The target was Immunity protein 50 from Bacillales.

Target sequence: MFVMNLEDVNLEMDKINAYLRRCLWMDFEFCMMSAGQIVLSGSIDQSNEYAIDIVFDQPYFVSTLFLWHTDTSKVFIELASEDEEIEFNKKYRTEIGNYIFKINVEYFDRPPIFIAAKKISCIILDENPFREQ

Starting minibinder sequence: SQEFNPDAEPEIWTAKNGKEYPVWELEDDDGQKFFFTYDKELGHLFFAGTDDKELAYEHLDEYIKEFLD

The predicted pose of the binder on its target:
């Protein structure tokens, strides 16, 4: 079985963070859950098509909002720290091979977004979503 | 894999905090089960991937206590 290595996970996260840093904002929504896959899709507003899809394969645990606005001046996604990972794995008995992703949400009155999954992919659908704004 | 259908009838589960939550059960192609709940006021969803329903509810109780209460 092919297992996504840490280097490739980091490359995908770097791609996501770099793309979003070039954006003025991004509205994300929980787009789809099927066949061991979860998709978070970003767009600049409700009348526009999706600009970016973030895909998690073989998810084990998901805590997310259905819809949120992202401050693109900050790091969007990162792996949980070693201490956070140990505590998370203890609490939820996470299977071997899962990475624990944190997504930065500015709503301090909301729980943080955590996703445990074995793979992550960045699909950029529109390289410049603000070109006509 | 089973896609989430918001019109599907949930089970109503009473968590340890005394509140009732809607819970949906989904299954992927490998037979792994996911137990999903939604807090409409917070616009927040949560699930745990496990075949053991009682363990899944234990995880939901832990999550609710930590993040939703």
């Amino acid at each position: 079985m092919f297992v996504m290595n840490l280097e490739d996970v980091n490359l995908e996260m770097d791609k996501i963070n770099a793309y979003l840093r070039r954006c003025l904002w991004m509205d994300f929504e929980f787009c789809m859950m099927s066949a061991g896959q979860i998709v978070l899709s970003g767009s600049i507003d409700q009348s526009n098509e999706y600009a970016i899809d973030i895909v998690f394969d073989q998810p084990y645990f998901v805590s997310t909002l259905f819809l949120w606005h992202t401050d693109t001046s900050k790091v969007f996604i990162e792996l949980a720290s070693e201490d956070e990972e140990i505590e998370f794995n203890k609490k939820y008995r996470t299977e071997i091979g899962n990475y624990i992703f944190k997504i930065n949400v500015e709503y301090f009155d909301r729980p943080p977004i955590f996703i445990a999954a074995k793979k992550i992919s960045c699909i950029i659908l529109d390289e410049n979503p603000f070109r006509e704004q | 894999s089973q896609e989430f259908n918001p019109d599907a009838e949930p089970e109503i589960w009473t968590a340890k905090n005394g509140k009732e939550y809607p819970v949906w059960e989904l299954e992927d192609d490998d037979g792994q089960k996911f137990f999903f709940t939604y807090d409409k006021e917070l616009g927040h969803l949560f699930f745990a991937g496990t075949d053991d329903k009682e363990l899944a509810y234990e995880h939901l109780d832990e999550y609710i206590k930590e993040f939703l209460d």

All structures and effects on binding described here were computed, and none was measured.

The first candidate, L42→D, was predicted to be harmless. In this binder loop, leucine had rested against target R110 while its backbone made a hydrogen bond to the same residue. Aspartate kept only the hydrogen bond, and nearby binder H44 lost its hydrogen bonds to target S63 and T64. These contacts appeared dispensable, but with nothing gained, the starting design remained the incumbent.

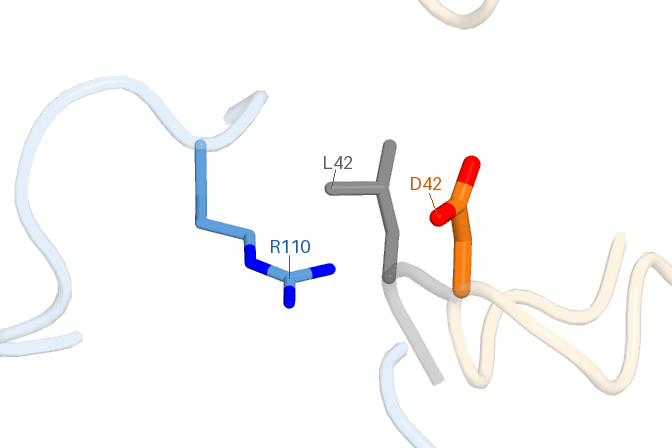
L42→D beside target R110, with the old side chain in gray, the new one in orange and target residues in blue. Here and below, any dashes link polar atoms that lie close in one sampled model; the text goes by what most predictions agree on, which may be fewer bonds.

E41→W/F46→D was predicted to weaken binding. Binder E41, in a loop, had only grazed target R110, and binder F46, on strand 4, had lain at the fringe of target V62 and S63. The candidate could not be placed reliably on the target and was dropped. A charge on the strand that paired with the target may have been costly to bury, although the effects of the two substitutions could not be separated.

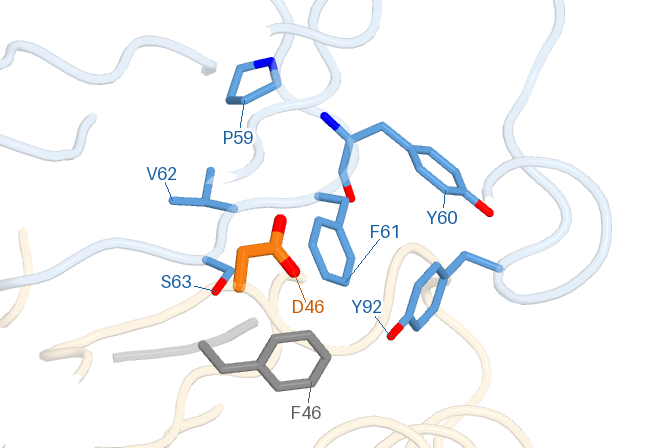
F46→D, overlaid on the earlier design's pose, with target P59 through S63 and Y92.

F46→Y left predicted binding about where it was. Tyrosine leaned on target F61, whereas phenylalanine had made only marginal contact with target V62 and S63. The position evidently accepted a hydroxyl on its ring, though with no clear benefit, and the substitution was not kept.

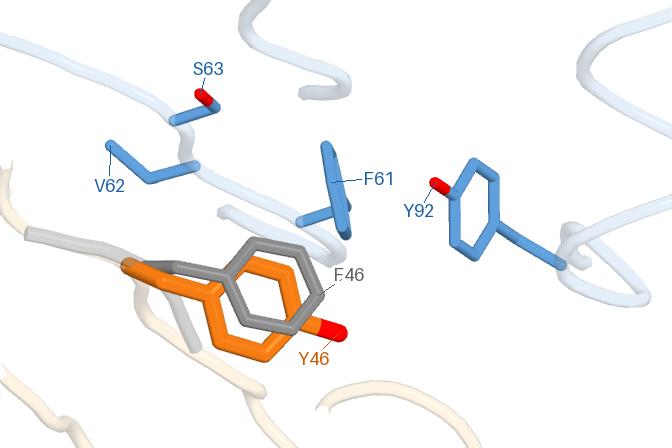
F46→Y with target F61, V62, S63 and Y92.

The calculation was indifferent to G43→N. At the beginning of binder strand 4, glycine had made a main-chain hydrogen bond with target F66. Asparagine preserved it, packed against F66 and added a hydrogen bond to the backbone of target L67. Meanwhile, binder H44 and F67 lost contact with target P111 and P112, respectively, which may have offset the additions. Glycine stayed.

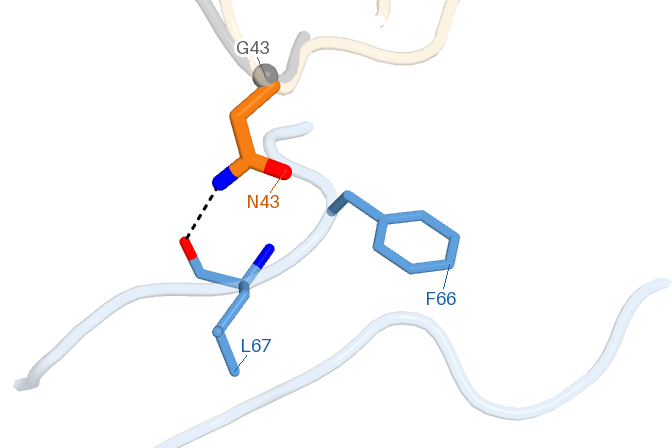
G43→N next to target F66 and L67.

E3→I was predicted to be neutral. Glutamate in the binder's N-terminal loop had lain against target S34, while isoleucine only skimmed target C31, M32 and M33. Binder Y63 also lost its packing with target F61. The added hydrophobic group apparently found no snug site, and the incumbent stood.

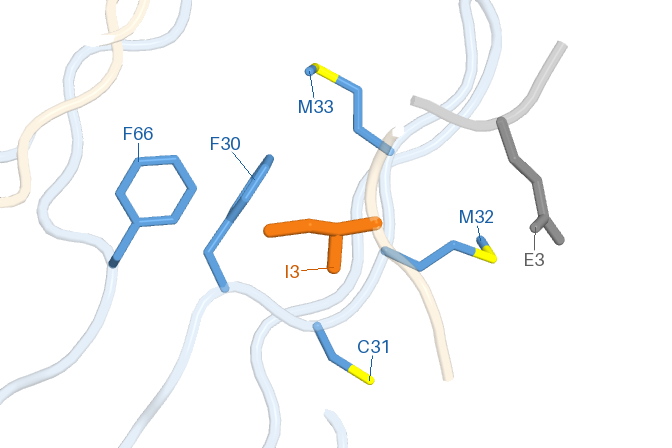
E3→I, with the old binder overlaid on the new pose, near target F30 through M33 and F66.

H44→L neither stabilized nor destabilized the modelled complex appreciably. Histidine on strand 4 had been well connected, touching target S63, T64, L65 and P111 and hydrogen bonding to S63 and the T64 backbone. Leucine made only glancing contacts in this area. It was not carried forward, but the result suggested that the histidine side chain contributed less than its contacts implied.

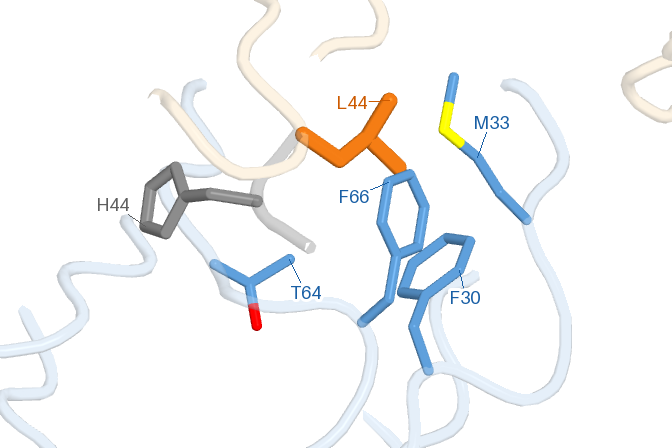
H44→L, with the old binder overlaid on the new pose, among target F30, M33, T64 and F66.

D29→V had little predicted effect. Neither residue made a lasting contact with the target from this binder loop, which probably explained why removing the charge mattered so little. Binder F34 picked up a contact with target M33, but the starting design remained the incumbent.

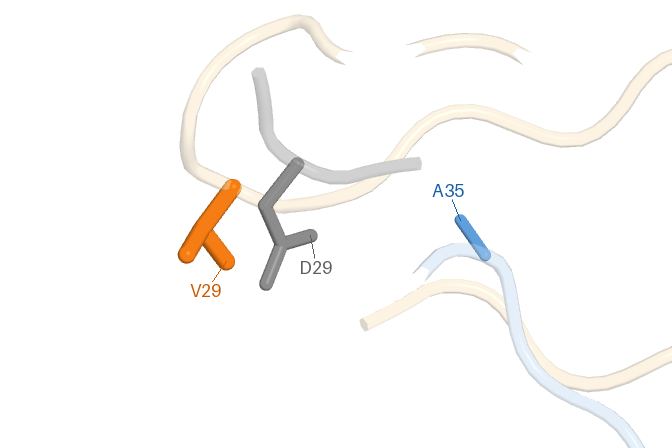
D29→V shown with target A35.

G43→I/H59→F was disfavored by the calculation. Binder G43 had paired with the backbone of target F66, and binder H59, on the helix, had rested against target Y92. The candidate's binding mode was too uncertain for new contacts to be read, and it was set aside. A β-branched residue may have fitted poorly where glycine and asparagine had been accepted, or phenylalanine may have crowded the helix face, but neither was tested alone.

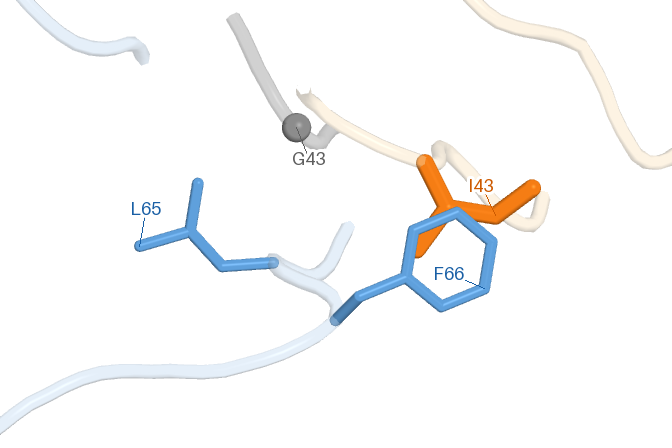
G43→I, overlaid on the earlier design's pose, beside target L65 and F66.

L55→V was predicted to be harmless. Leucine on the binder helix had reached target R93, and the shorter valine had no consistent partner. That contact therefore seemed to contribute little, and leucine was retained.

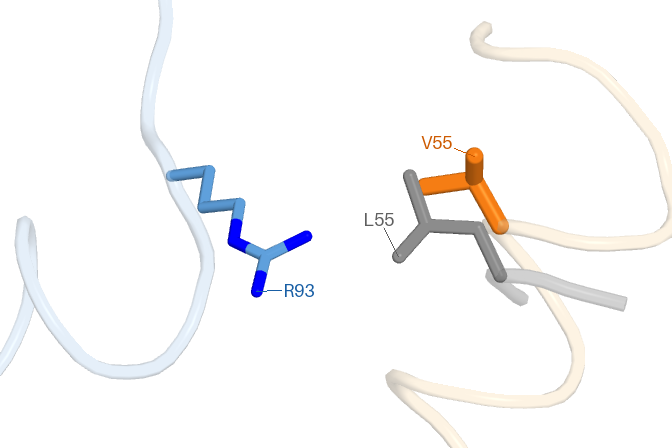
L55→V near target R93.

H59→V was predicted to strengthen binding greatly. Histidine had packed against target Y92 alone, whereas valine engaged both F61 and Y92. Farther along the helix, binder Y63 gained contact with target F114, and binder E66 packed against target K91 and hydrogen bonded to Y92. Binder H44 lost its hydrogen bond to target S63. A compact nonpolar side chain probably suited the two aromatic rings better than a polar imidazole did, letting the helix settle against them. This candidate became the incumbent.

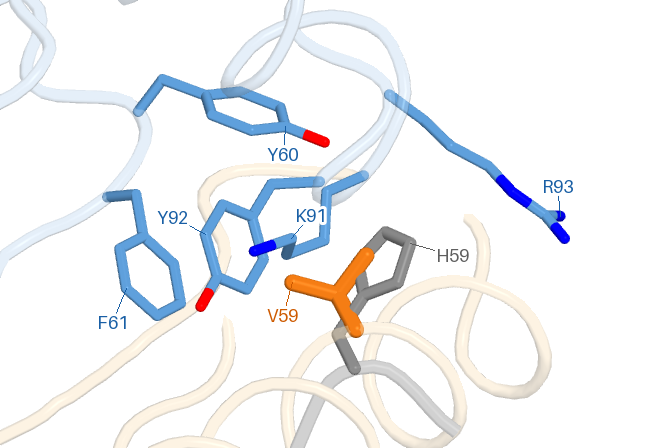
H59→V with target Y60, F61, K91, Y92 and R93.

On that background, L55→W was predicted to destabilize the complex. Tryptophan lay against target R93 as leucine had. Binder E58 also reached R93, and binder H44 recovered its hydrogen bond to target S63, so the contacts did not explain the decline. Since valine had been tolerated earlier, excess bulk was one possible cause. The substitution was discarded.

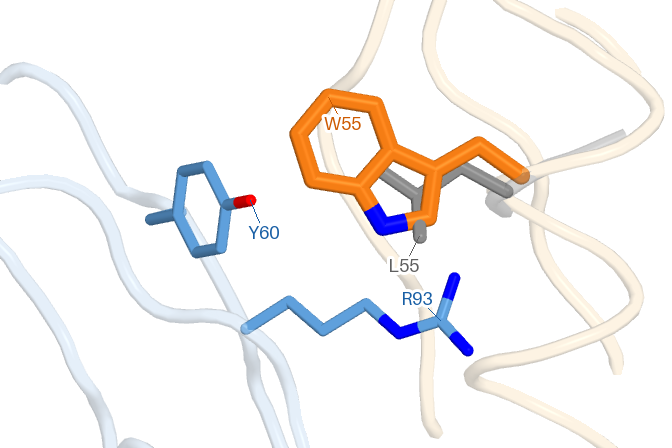
L55→W beside target Y60 and R93.

Y63→A was strongly favored by the calculation. From the binder helix, tyrosine had touched target F61, S63, Y92 and F114 and hydrogen bonded to S63. Alanine kept only the contact with F61, and the binder also gave up some packing at target P111 and P112. Strand 4 gained, however: binder H44 hydrogen bonded to target S63, binder F46 packed against that serine, and binder F47 reached target S34. The large ring had plausibly acted as a wedge that kept its neighbors from fitting closely. A63 joined V59 in the incumbent.

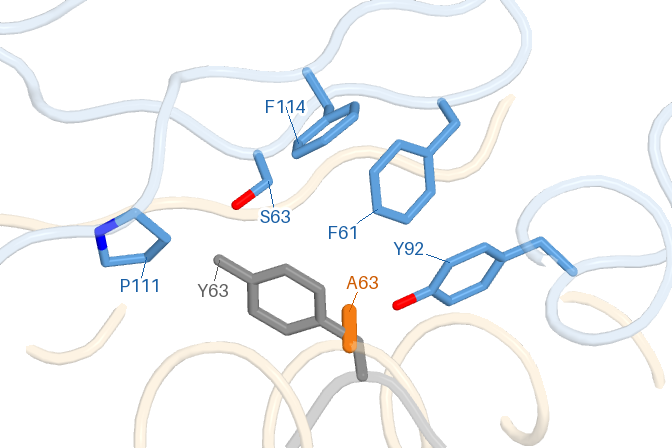
Y63→A among target F61, S63, Y92, P111 and F114.

A63→V was predicted to weaken binding sharply. Valine retained alanine's contact with target F61 and added Y92, and strand 4 gained some packing, but binder F67 came away from target S63. The space under the helix seemed too tight for two more methyl groups, and valine's lower helix propensity may have added to the cost. Alanine stayed.

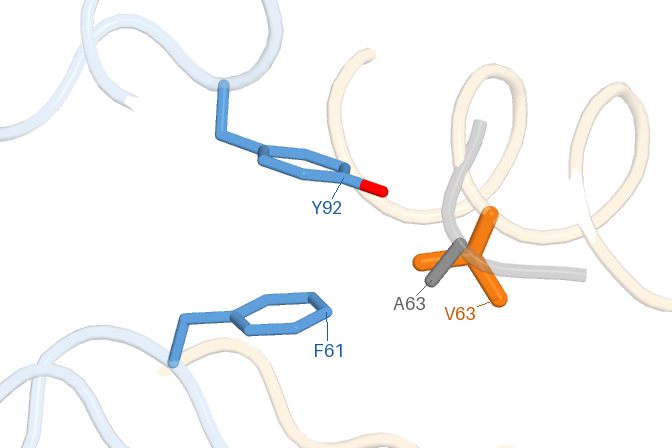
A63→V against target F61 and Y92.

L45→R/E62→R was predicted to be very harmful. On strand 4, leucine had nestled among target F30, T64 and F66. Arginine preserved the backbone hydrogen bond with T64 but packed only against F66. On the helix, binder R62 kept glutamate's contacts with target K91 and Y92 and added a hydrogen bond to the K91 backbone, while binder F67 lost target S63 and F114. Either the poorer nonpolar packing or a positive charge beside the target lysine could have been responsible, and neither substitution was kept.

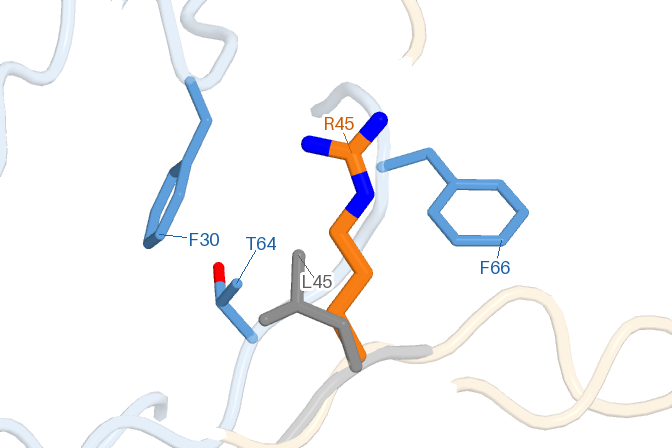
L45→R with target F30, T64 and F66.

The calculation strongly disfavored L45→T/L55→W. Threonine maintained the backbone pairing with target T64 and still touched F30 and F66, but lacked leucine's packing against T64. Tryptophan kept the contact with target R93, added packing against Y92, and hydrogen bonded to Y60 and the Y92 backbone. Binder E58, however, lost its salt bridge to target R93. Because L55→W had been unfavorable alone on an earlier incumbent, the loss could not be assigned wholly to the smaller, more polar residue at position 45. The incumbent was unchanged.

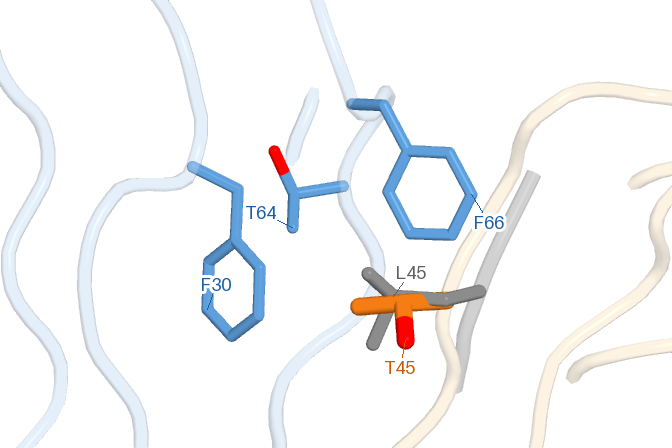
L45→T with target F30, T64 and F66.

A63→T was predicted to destabilize the complex markedly. Threonine touched target F61 just as alanine had, but binder F4, F46 and F47 lost their respective contacts with target F66, S63 and S34. Tyrosine, valine and threonine had now all fared much worse than alanine despite their different polarities, which pointed to size as the main constraint. Alanine was again retained.

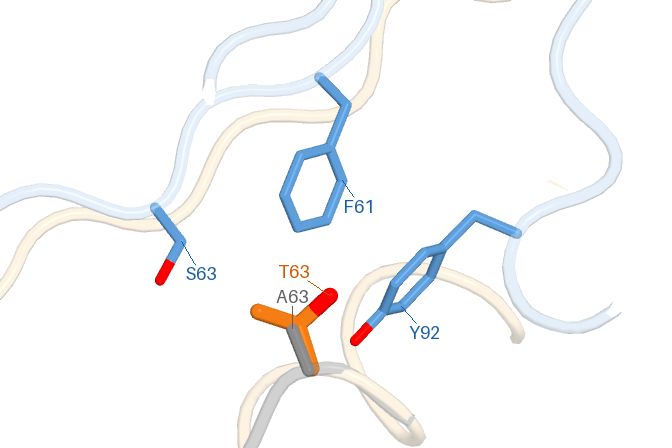
A63→T near target F61, S63 and Y92.

F34→A/G43→Q made little difference to predicted binding. On binder strand 3, phenylalanine had covered target M33, S34 and A35, of which alanine reached only A35. Glutamine lost glycine's backbone hydrogen bond with target F66 and merely brushed L65 and F66. The binder's N-terminal loop may have compensated, as E3 met target M32 and F4 paired with the backbone of target M33. The pair was not carried forward.

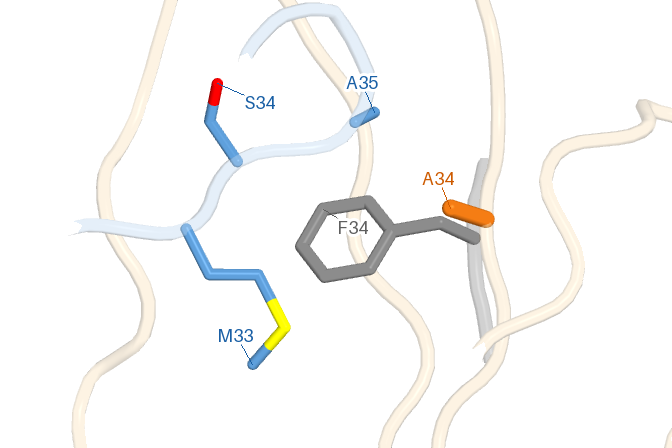
F34→A alongside target M33, S34 and A35.

F36→V/F46→L was predicted to be helpful. On strand 3, valine retained only a trace of phenylalanine's contact with target M33, while on strand 4 leucine packed against target S63 as its predecessor had. Target M33 changed partners, losing binder F34 but gaining packing from binder L45 and a backbone hydrogen bond with binder F4. Binder E3 also met target M32. Trimming the rings may have made room for this arrangement, though neither substitution could be credited alone. Both entered the incumbent.

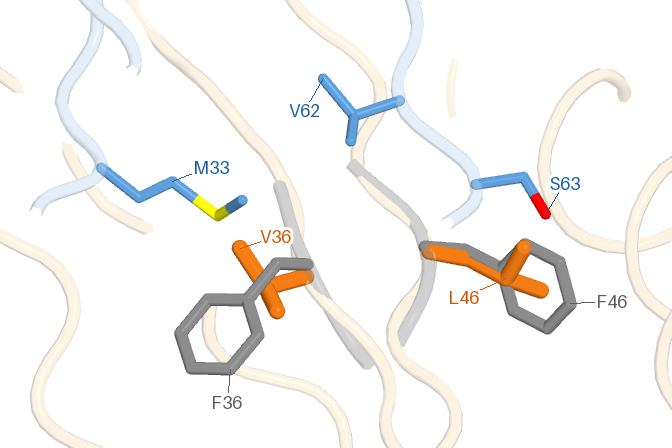
F36→V/F46→L with target M33, V62 and S63.

L45→D was predicted to weaken binding severely. Leucine had packed among target F30, M33, T64 and F66 and paired with the T64 backbone. Aspartate gave up all of this for a salt bridge with target R110, and binder F47 lost contact with target I38 and Y60. This substitution isolated position 45 and suggested that a largely nonpolar patch could not accommodate a carboxylate, even with an ion pair available nearby. It was rejected.

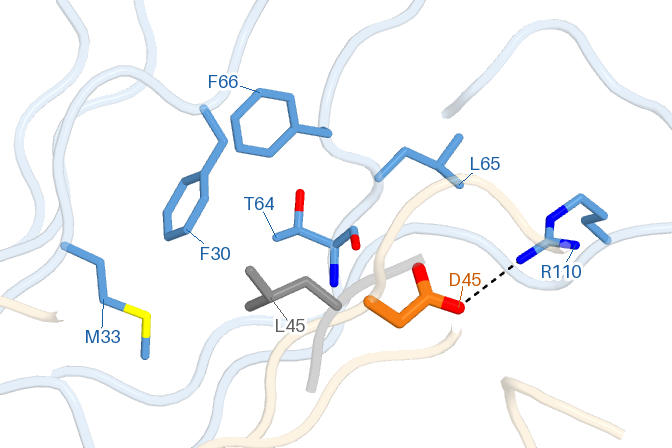
L45→D with target F30, M33, T64, L65, F66 and R110.

The best design in the series carried F36→V/F46→L/H59→V/Y63→A. It was predicted to bind far more strongly than the starting design, and its interface was modelled with confidence.

Final sequence: SQEFNPDAEPEIWTAKNGKEYPVWELEDDDGQKFFVTYDKELGHLLFAGTDDKELAYEVLDEAIKEFLD

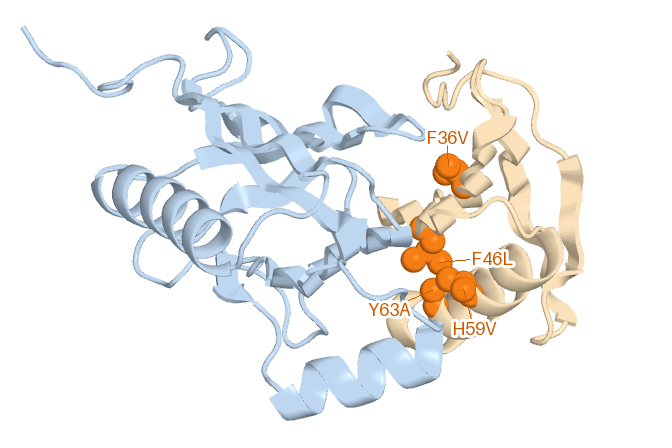
The whole final complex, with the target in pale blue, the binder in pale orange and the side chains that differed from the start as orange spheres.

Overall, the predictions favored a binder that paired strand 4 with the target's backbone, joining binder G43, L45, F47 and G49 to target F66, T64, V62 and Y60, respectively. Leucine was preferred at position 45, facing target F30, M33 and F66, and every candidate with a charged or polar residue there fared much worse, although only aspartate was tested alone. Binder F47 spanned target M33, I38 and P59 through V62, but was never varied. Position 46 accepted aromatic residues, and leucine there was favored together with valine at 36.

On the helix, the predictions favored small nonpolar side chains against target F61 and Y92: valine at 59 and alanine at 63. Around them, binder E58 and E66 formed salt bridges with target R93 and K91, and binder F67 covered target F61, S63, P111 and F114, although none of those three was substituted. The single substitutions tried at binder positions 3, 29, 42, 43 and 44 made little difference. The calculations argued against tryptophan at 55, a polar residue at 45 and a side chain larger than alanine at 63, even where the replacement offered a new contact.